# Editing a minibinder against adenylyl-sulfate kinase

The target is adenylyl-sulfate kinase: MIILLFGPAGAGKTTIAWRLAGKLEGSQVISSDQFRRKIYRRLMREVRRRKGEGRYLIVDGTFYRRRWREELREAVRGEPILEVYIHCSLETCLRRNQERGSPVPERAIHIIWKEFEPPEKPDLRINTDLTTPEAAAQRILESIRFMEGRRWGEWPKGFLRH

The starting minibinder is: MLKELLEELEELLDELEKEFGFEIYEPDDIDPNNPDFIIVLVSPDGEEYFFSSAPSYSGPNFVPFRPLDEESAKKAIKALKEILEEAKKKR

The predicted pose of the binder on its target:
Amino acid sequence: MIILLFGPAGAGKTTIAWRLAGKLEGSQVISSDQFRRKIYRRLMREVRRRKGEGRYLIVDGTFYRRRWREELREAVRGEPILEVYIHCSLETCLRRNQERGSPVPERAIHIIWKEFEPPEKPDLRINTDLTTPEAAAQRILESIRFMEGRRWGEWPKGFLRH
Amino acid sequence: MLKELLEELEELLDELEKEFGFEIYEPDDIDPNNPDFIIVLVSPDGEEYFFSSAPSYSGPNFVPFRPLDEESAKKAIKALKEILEEAKKKR
Repeated sequence: MIILLFGPAGAGKTTIAWRLAGKLEGSQVISSDQFRRKIYRRLMREVRRRKGEGRYLIVDGTFYRRRWREELREAVRGEPILEVYIHCSLETCLRRNQERGSPVPERAIHIIWKEFEPPEKPDLRINTDLTTPEAAAQRILESIRFMEGRRWGEWPKGFLRH
Repeated sequence: MLKELLEELEELLDELEKEFGFEIYEPDDIDPNNPDFIIVLVSPDGEEYFFSSAPSYSGPNFVPFRPLDEESAKKAIKALKEILEEAKKKR
């Protein structure tokens, strides 16, 4: 199963990714924070290499262009995907970026935030101005469990009455 | 021609990073098939240089850049060469 955490730089995706990984046995995290150069290409190379190796693959990156999200879906076709849009105000993105051990340049925060192509129908929307990292990770975990319970008609209509 | 210009641009970025300690933030590759990208350079002294195809952004050290545009690629190469010369003077 692929879990895509995407959204503006500084929105709290990486913190949520590691919190979620701590709740999921057999999970791996690929984070854009591991790279500075050619980030999308390097991230996608790791996704293609590591898809199907474990039970869960958590992919953490801005994916601010719609075409990059489409390329990810194609690259992992045949695996279940949960797309989680993580966002906040620009002010919060800037503040959180300053608090990181390895900040992204502030101008990059501004441009990525402004140029971000919003999703129409993500599986989950999380506003980190309103949600703690722990609460966000718990909501994502619940969505994963719900999705696993419904896979391939494994959840009959009358089953929920129990 | 555009391919050769983009290769020269990559070589200048590599030199600034590897030999002069610049930090580079590059969300994607520089290539003819990717017209939308951001490059931010940070010198060891903290000076920021910004190369982007993003519309209407401006400010100090901003260079408009469009990977599929030879004129913009030449401007970016010129700007990178000037940054490199300044870095050599400070070494």

Every structure and every effect on binding described here comes from computation, not from measurement.

## Design 1: F50V

With F50V, predicted affinity rises. In the binder's third strand, Phe50 lies against the target's Arg107 and Ile111, and the smaller valine keeps both contacts. Binder Glu48 now reaches Arg107 too. Removing the ring may give that arginine room to settle, and a β-branched residue generally suits a strand. F50V becomes part of the parent sequence.

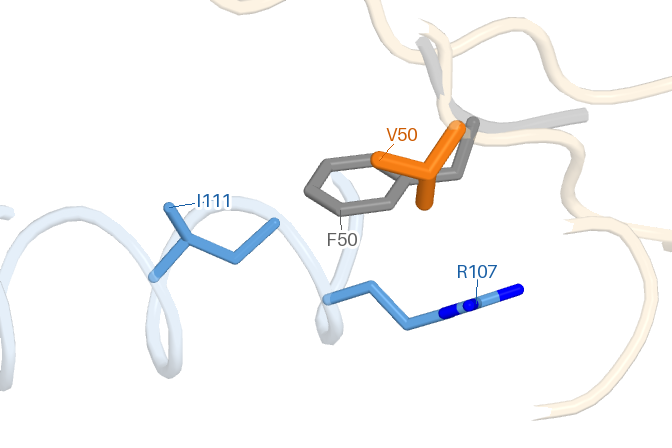
F50V beside target Arg107 and Ile111, with the old side chain in gray, the new one in orange and target residues in blue. Each close-up shows one of several predicted models, with close polar atoms joined by dashes; a bond that most other predictions lack is treated as absent in the text.

## Design 2: E17D

E17D leaves predicted affinity about where it was. Glu17, in the binder's first helix, forms a salt bridge with target Arg37, and aspartate makes the same pairing despite being one methylene shorter. The flexible arginine can presumably accommodate either length. The parent sequence keeps Glu17.

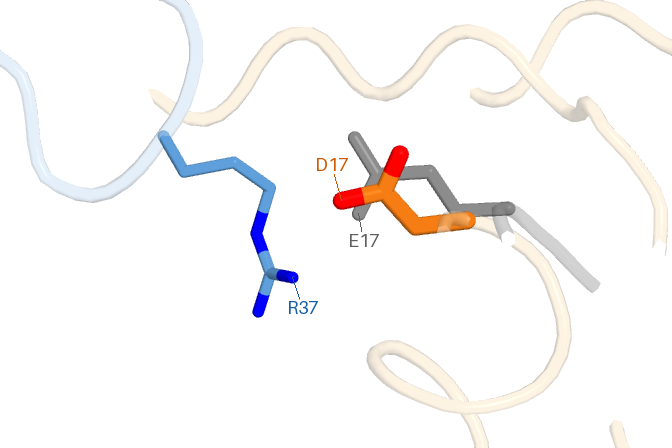
E17D and the target's Arg37.

## Design 3: Y25V

Y25V makes the modelled interaction much weaker. From the binder's first strand, Tyr25 spans a hydrophobic patch formed by target Ile39, Val104, Pro105, Ala108 and Ile112. Valine reaches only Pro105.

Elsewhere, binder Asp28 gains a hydrogen bond to target Tyr64, while binder Asp36 gains a backbone hydrogen bond with target Arg65 but also approaches the like charge of Glu115. The likeliest cause of the drop is that valine, although hydrophobic, is too short to cover the patch. Tyr25 stays.

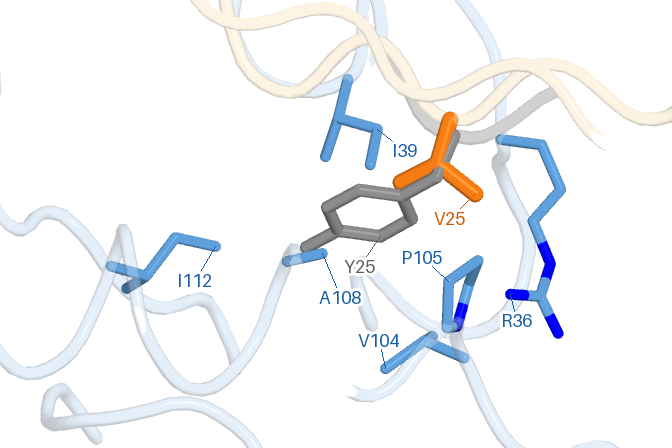
Y25V among target Arg36, Ile39, Val104, Pro105, Ala108 and Ile112.

## Design 4: I38L

The modelled interaction gets stronger with I38L. This position in the binder's second strand touches target Ile111 both before and after the edit, and a new salt bridge appears elsewhere, between binder Glu26 and target Lys38. Leucine has the same volume as isoleucine but branches farther from the backbone, so a better fit to the hydrophobic surface is plausible, though the local contact does not show it. The edit is carried forward.

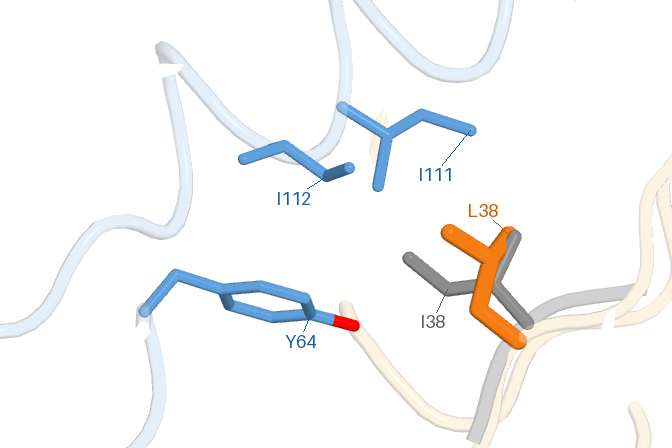
I38L with target Tyr64, Ile111 and Ile112.

## Design 5: F62Y

F62Y makes no appreciable difference to predicted affinity. Either ring, projecting from the binder's fourth strand, only grazes target Arg107, and the added hydroxyl finds no steady partner on the target. Binder Asn34 comes against target Arg67, while binder Asp36 loses its salt bridge to target Arg65. The edit is not kept.

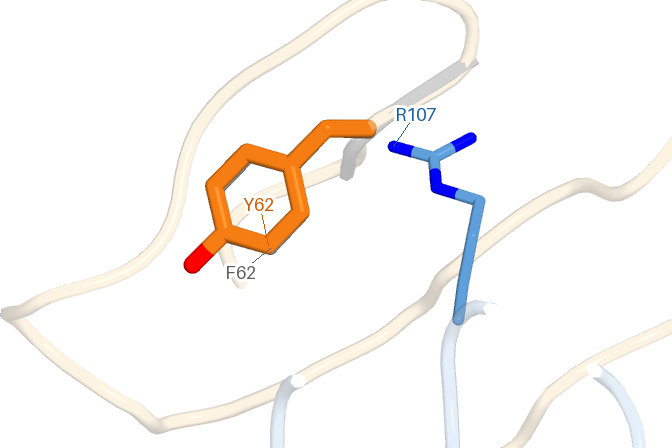
F62Y near the target's Arg107.

## Design 6: L13K

After L13K, predicted affinity holds steady. Leu13 in the binder's first helix makes marginal contact with target Arg37, so lysine here puts one positive charge near another. Binder Glu26 loses its bridge to target Lys38, and binder Asp28 loses its polar links to target Arg67 and Trp68, while binder Asn34 gains contact with Arg67. These changes look unfavorable on balance, so the contacts do not explain the tolerance. Leu13 remains.

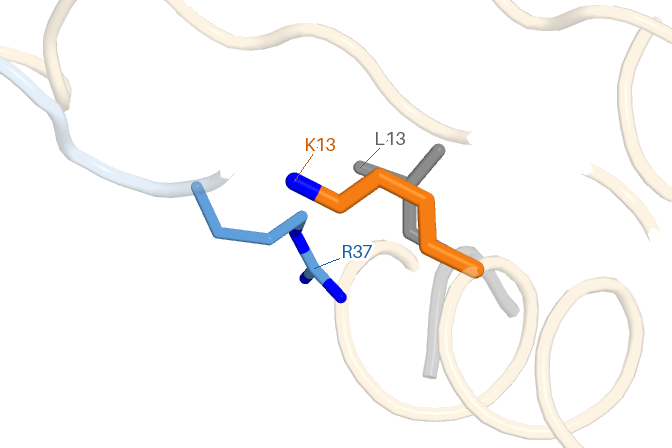
L13K alongside target Arg37.

## Design 7: D29I+N34G+F62V

Predicted affinity falls with D29I+N34G+F62V. In the loop after the binder's first strand, Asp29 has a salt bridge to target Arg41; isoleucine rests against target Tyr40 and Arg41 but cannot pair with the charge. Binder positions 34 and 62 still only skim target Arg67 and Arg107, respectively. The bridge from binder Glu26 to target Lys38 disappears, as does the contact of binder Ala54 with target Glu115.

Lost charge pairing or a loop loosened by glycine could contribute, but no single edit can be blamed. All three are dropped.

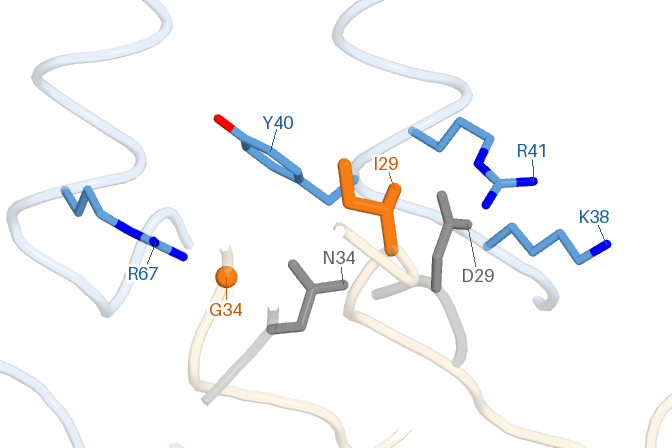
D29I and N34G with target Lys38, Tyr40, Arg41 and Arg67.

## Design 8: S58K

The modelled interaction is essentially unchanged by S58K. Ser58 sits in a binder loop at the fringe of target Arg107, and lysine makes no lasting contact with the target at all. It probably points into solvent, where its charge matters little. The parent sequence retains serine.

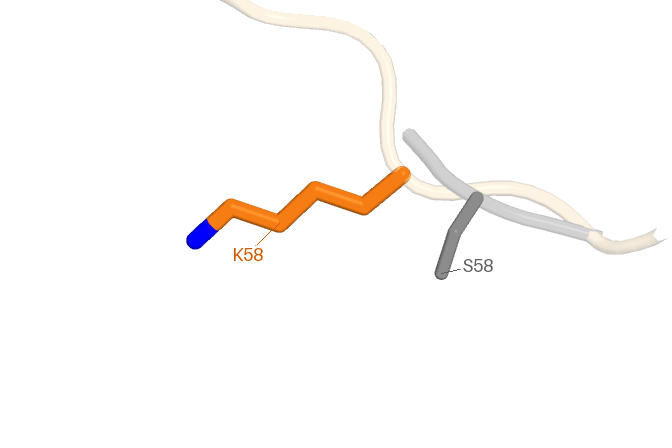
S58K, with no target residue near enough to be drawn.

## Design 9: D29N

D29N gives about the same predicted affinity as the parent sequence. The neutral amide gives up the salt bridge with target Arg41 but still lies against that residue, and also touches target Lys38. Binder Glu26 loses its bridge to Lys38. The same bridges vanish in design 7, so their loss alone seems insufficient to explain the decline there. Asp29 is retained.

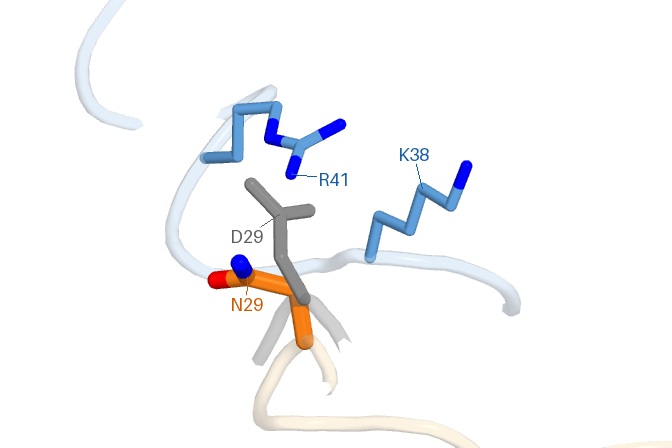
D29N beside target Lys38 and Arg41.

## Design 10: D29E+P55Y+Y57Q

Together, D29E+P55Y+Y57Q leave the modelled interaction about as strong as before. Binder Glu29 preserves the salt bridge to target Arg41 and adds contact with Lys38. In the loop after the binder's third strand, Tyr55 hardly engages target Glu115, like the proline it replaces, and Gln57 meets target Ile111 where tyrosine met His110.

A backbone hydrogen bond with target Arg107 is gained at binder Ser58 and lost at Glu48, and binder Glu26 no longer pairs with target Lys38. The effects may be small or may cancel. None of these edits is adopted.

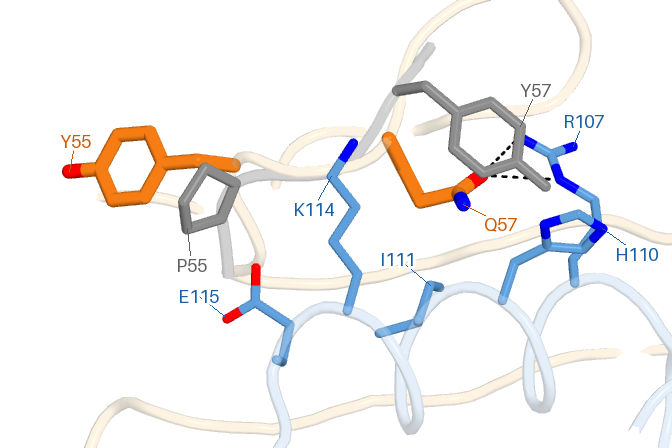
Y57Q and P55Y with target Arg107, His110, Ile111, Lys114 and Glu115.

## Design 11: F37A

F37A raises predicted affinity. Neither phenylalanine nor alanine at this binder loop position makes a persistent contact with the target, so the effect appears indirect. Binder Asp28 gains a hydrogen bond to target Tyr64 and a salt bridge to Arg65, and binder Glu17 settles against target Arg37. In exchange, binder Glu10 and Glu26 lose their bridges to target Lys38, and binder Tyr25 loses touch with target Ile112.

Removing the bulky ring may let the loop sit differently, though this mixed set of changes does not establish a cause. Ala37 joins the parent sequence.

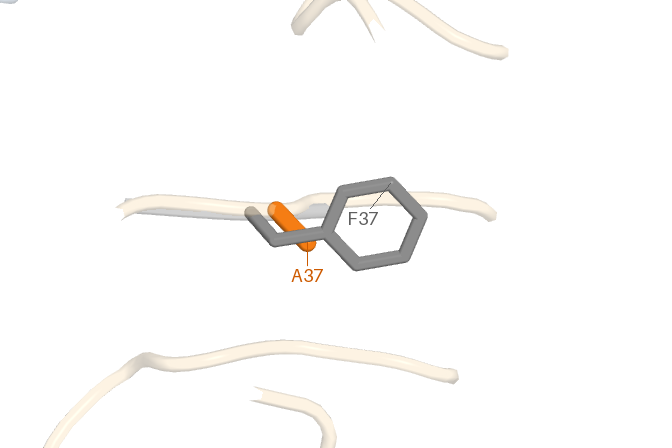
F37A, with no target residue within drawing range.

## Design 12: Y57F

Predicted affinity stays level with Y57F. In the current parent sequence, binder Tyr57 hydrogen-bonds to target Arg107 and leans on both Arg107 and Ile111. Phenylalanine, lacking the hydroxyl, loses that bond and lies along His110, Ile111 and Lys114 of the same target helix. The new packing may make up for the lost polar contact. Tyr57 stays in place.

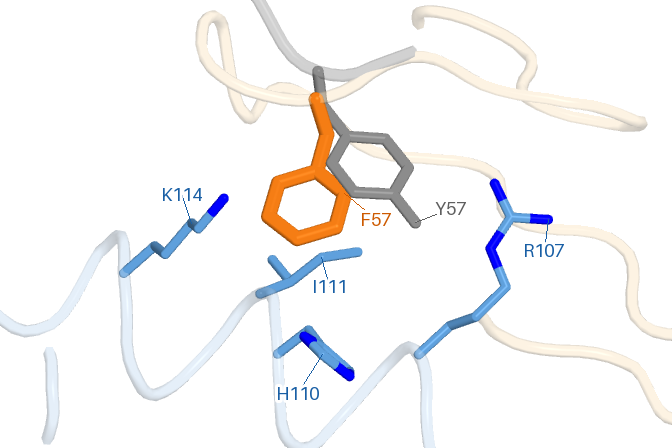
Y57F against target Arg107, His110, Ile111 and Lys114.

## Design 13: F62S

F62S has little effect on the strength of the modelled interaction. Serine forms a hydrogen bond to target Arg107, which the ring only brushed. Binder Tyr25 regains target Ile112, and binder Val42 meets target Pro105. The extra contacts bring no evident benefit, perhaps in part because a hydrogen bond at the rim merely replaces one to water. The parent sequence keeps Phe62.

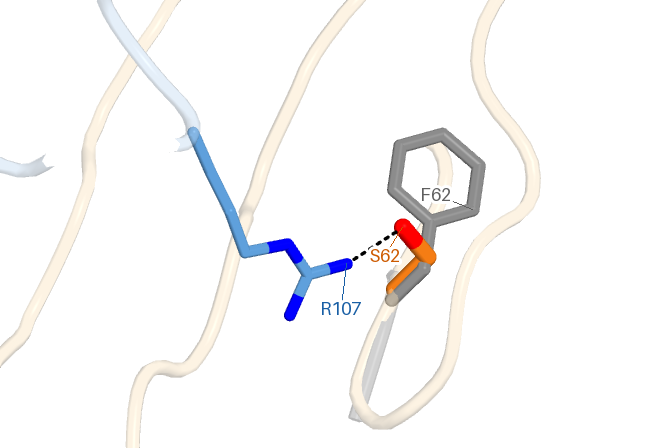
F62S and the target's Arg107.

## Design 14: L13W

With L13W, predicted affinity is much the same. Leucine sits just within reach of target Arg37, whereas tryptophan, for all its size, finds no stable hold on the target. Around it the contacts reshuffle: binder Glu10 switches its salt bridge from target Arg37 to Lys38, and binder Glu17 loses its packing against Arg37. Binder Asp29 trades a hydrogen bond to the backbone of target Arg41 for contact with Lys38. The edit is set aside.

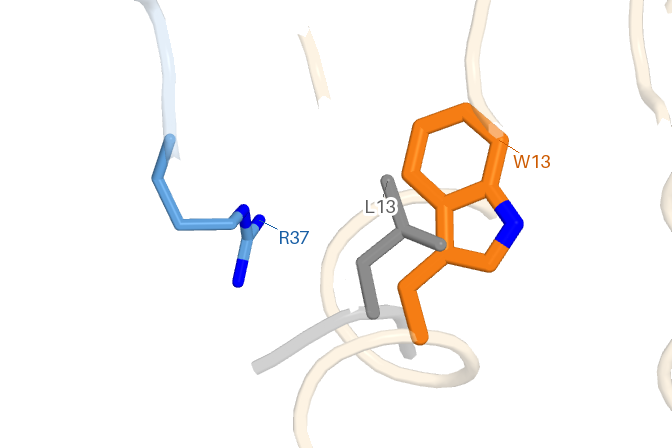
L13W near target Arg37.

## Design 15: E10Y+A54S+L68N

E10Y+A54S+L68N strengthens the modelled interaction. In the binder's first helix, position 10 exchanges a salt bridge with target Arg37 for a tyrosine lying against Lys38, whose long aliphatic stem suits a ring. Binder Ser54 keeps alanine's contact with target Glu115 and adds a hydrogen bond to it. Binder loop position 68 has no steady contact with the target in either form.

Binder Ile30 also gains a backbone hydrogen bond with target Arg41 as binder Asp29 loosens its hold there. Binder Asn34 meets target Arg67, and binder Asp28 loses its bridge to target Arg65. Tyr10 and Ser54 both offer plausible explanations, but neither is tested alone. All three edits are carried forward.

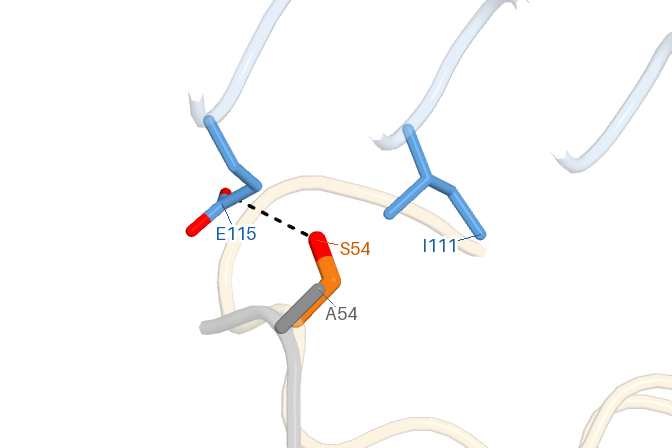
A54S with target Ile111 and Glu115.

## Design 16: P55K

P55K does not noticeably move predicted affinity. A lysine in this binder loop could in principle pair with target Glu115, but like proline it makes only glancing contact, and no salt bridge forms. Binder Tyr57 picks up target His110 without apparent gain. Pro55 is retained.

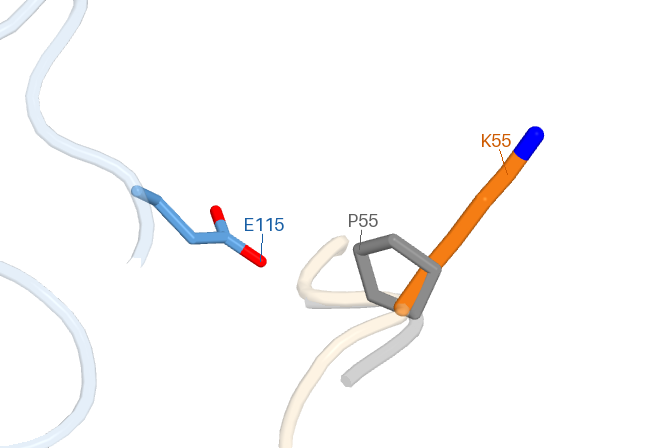
P55K beside the target's Glu115.

## Design 17: D36Y

The modelled interaction is about equally strong with D36Y. Binder Asp36, in the loop before the second strand, forms salt bridges with target Arg65 and Arg67. Tyrosine instead lies against both arginines and target Trp68, while binder Asn34 loses contact with Arg67. Broader packing seems to compensate for the lost charge pairing. The parent sequence keeps Asp36.

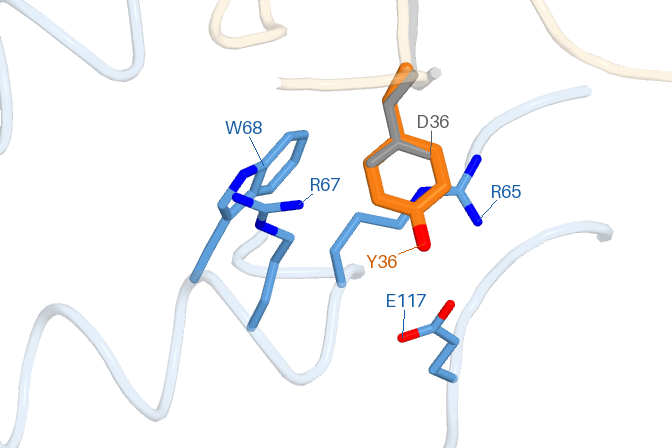
D36Y among target Arg65, Arg67, Trp68 and Glu117.

## The best design and what the target wants

Design 15 is the best overall, with predicted affinity far above that of the start and a confidently modelled interface. It carries E10Y+F37A+I38L+F50V+A54S+L68N.

Its sequence is: MLKELLEELYELLDELEKEFGFEIYEPDDIDPNNPDALIVLVSPDGEEYVFSSSPSYSGPNFVPFRPNDEESAKKAIKALKEILEEAKKKR

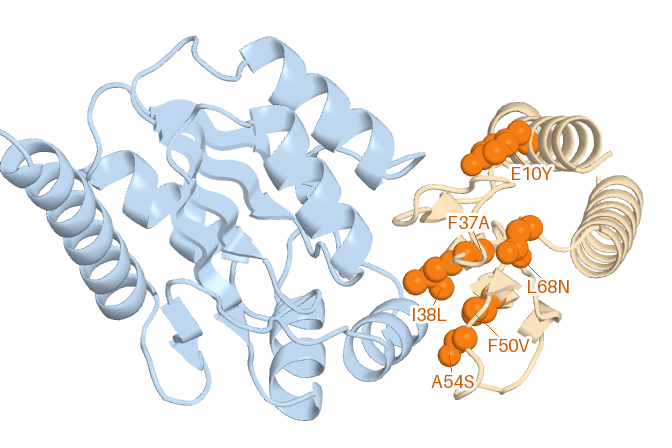
The whole final complex, with the target in pale blue, the binder in pale orange and side chains that differ from the start as orange spheres.

The predictions most clearly favor good coverage of the target's hydrophobic patch. Binder Tyr25 spans target Ile39, Val104, Pro105 and Ala108, and appears to need its large ring to do so. Nearby, shape seems to matter more than bulk. Leucine is preferred to isoleucine at binder position 38, where it ends up against target Ala108, Ile111 and Ile112, and valine to phenylalanine at position 50, beside target Arg107. Alanine is favored over phenylalanine at binder position 37, apparently indirectly.

Around this patch the target is mostly basic, and the model meets it with acids. Binder Asp14, Glu17 and Glu26 pair with target Arg37, binder Asp29 with target Arg41, and binder Asp36 with target Arg65 and Arg67. The backbone of binder Glu26 and Pro27 also hydrogen-bonds to the target's backbone between Arg36 and Tyr40, although neither position is edited. Some of the charges are replaceable, since asparagine at 29 and tyrosine at 36 keep contact and fare about as well. Binder Tyr10 against target Lys38 and binder Ser54 bonded to target Glu115 are favored as a set with Asn68.

The predictions argue against shrinking binder Tyr25 to valine and against combining D29I+N34G+F62V. They also offer little reason to add bulk or charge at binder positions 13, 55, 58 and 62, which sit at the margin of the interface and yield no gain with any residue tried.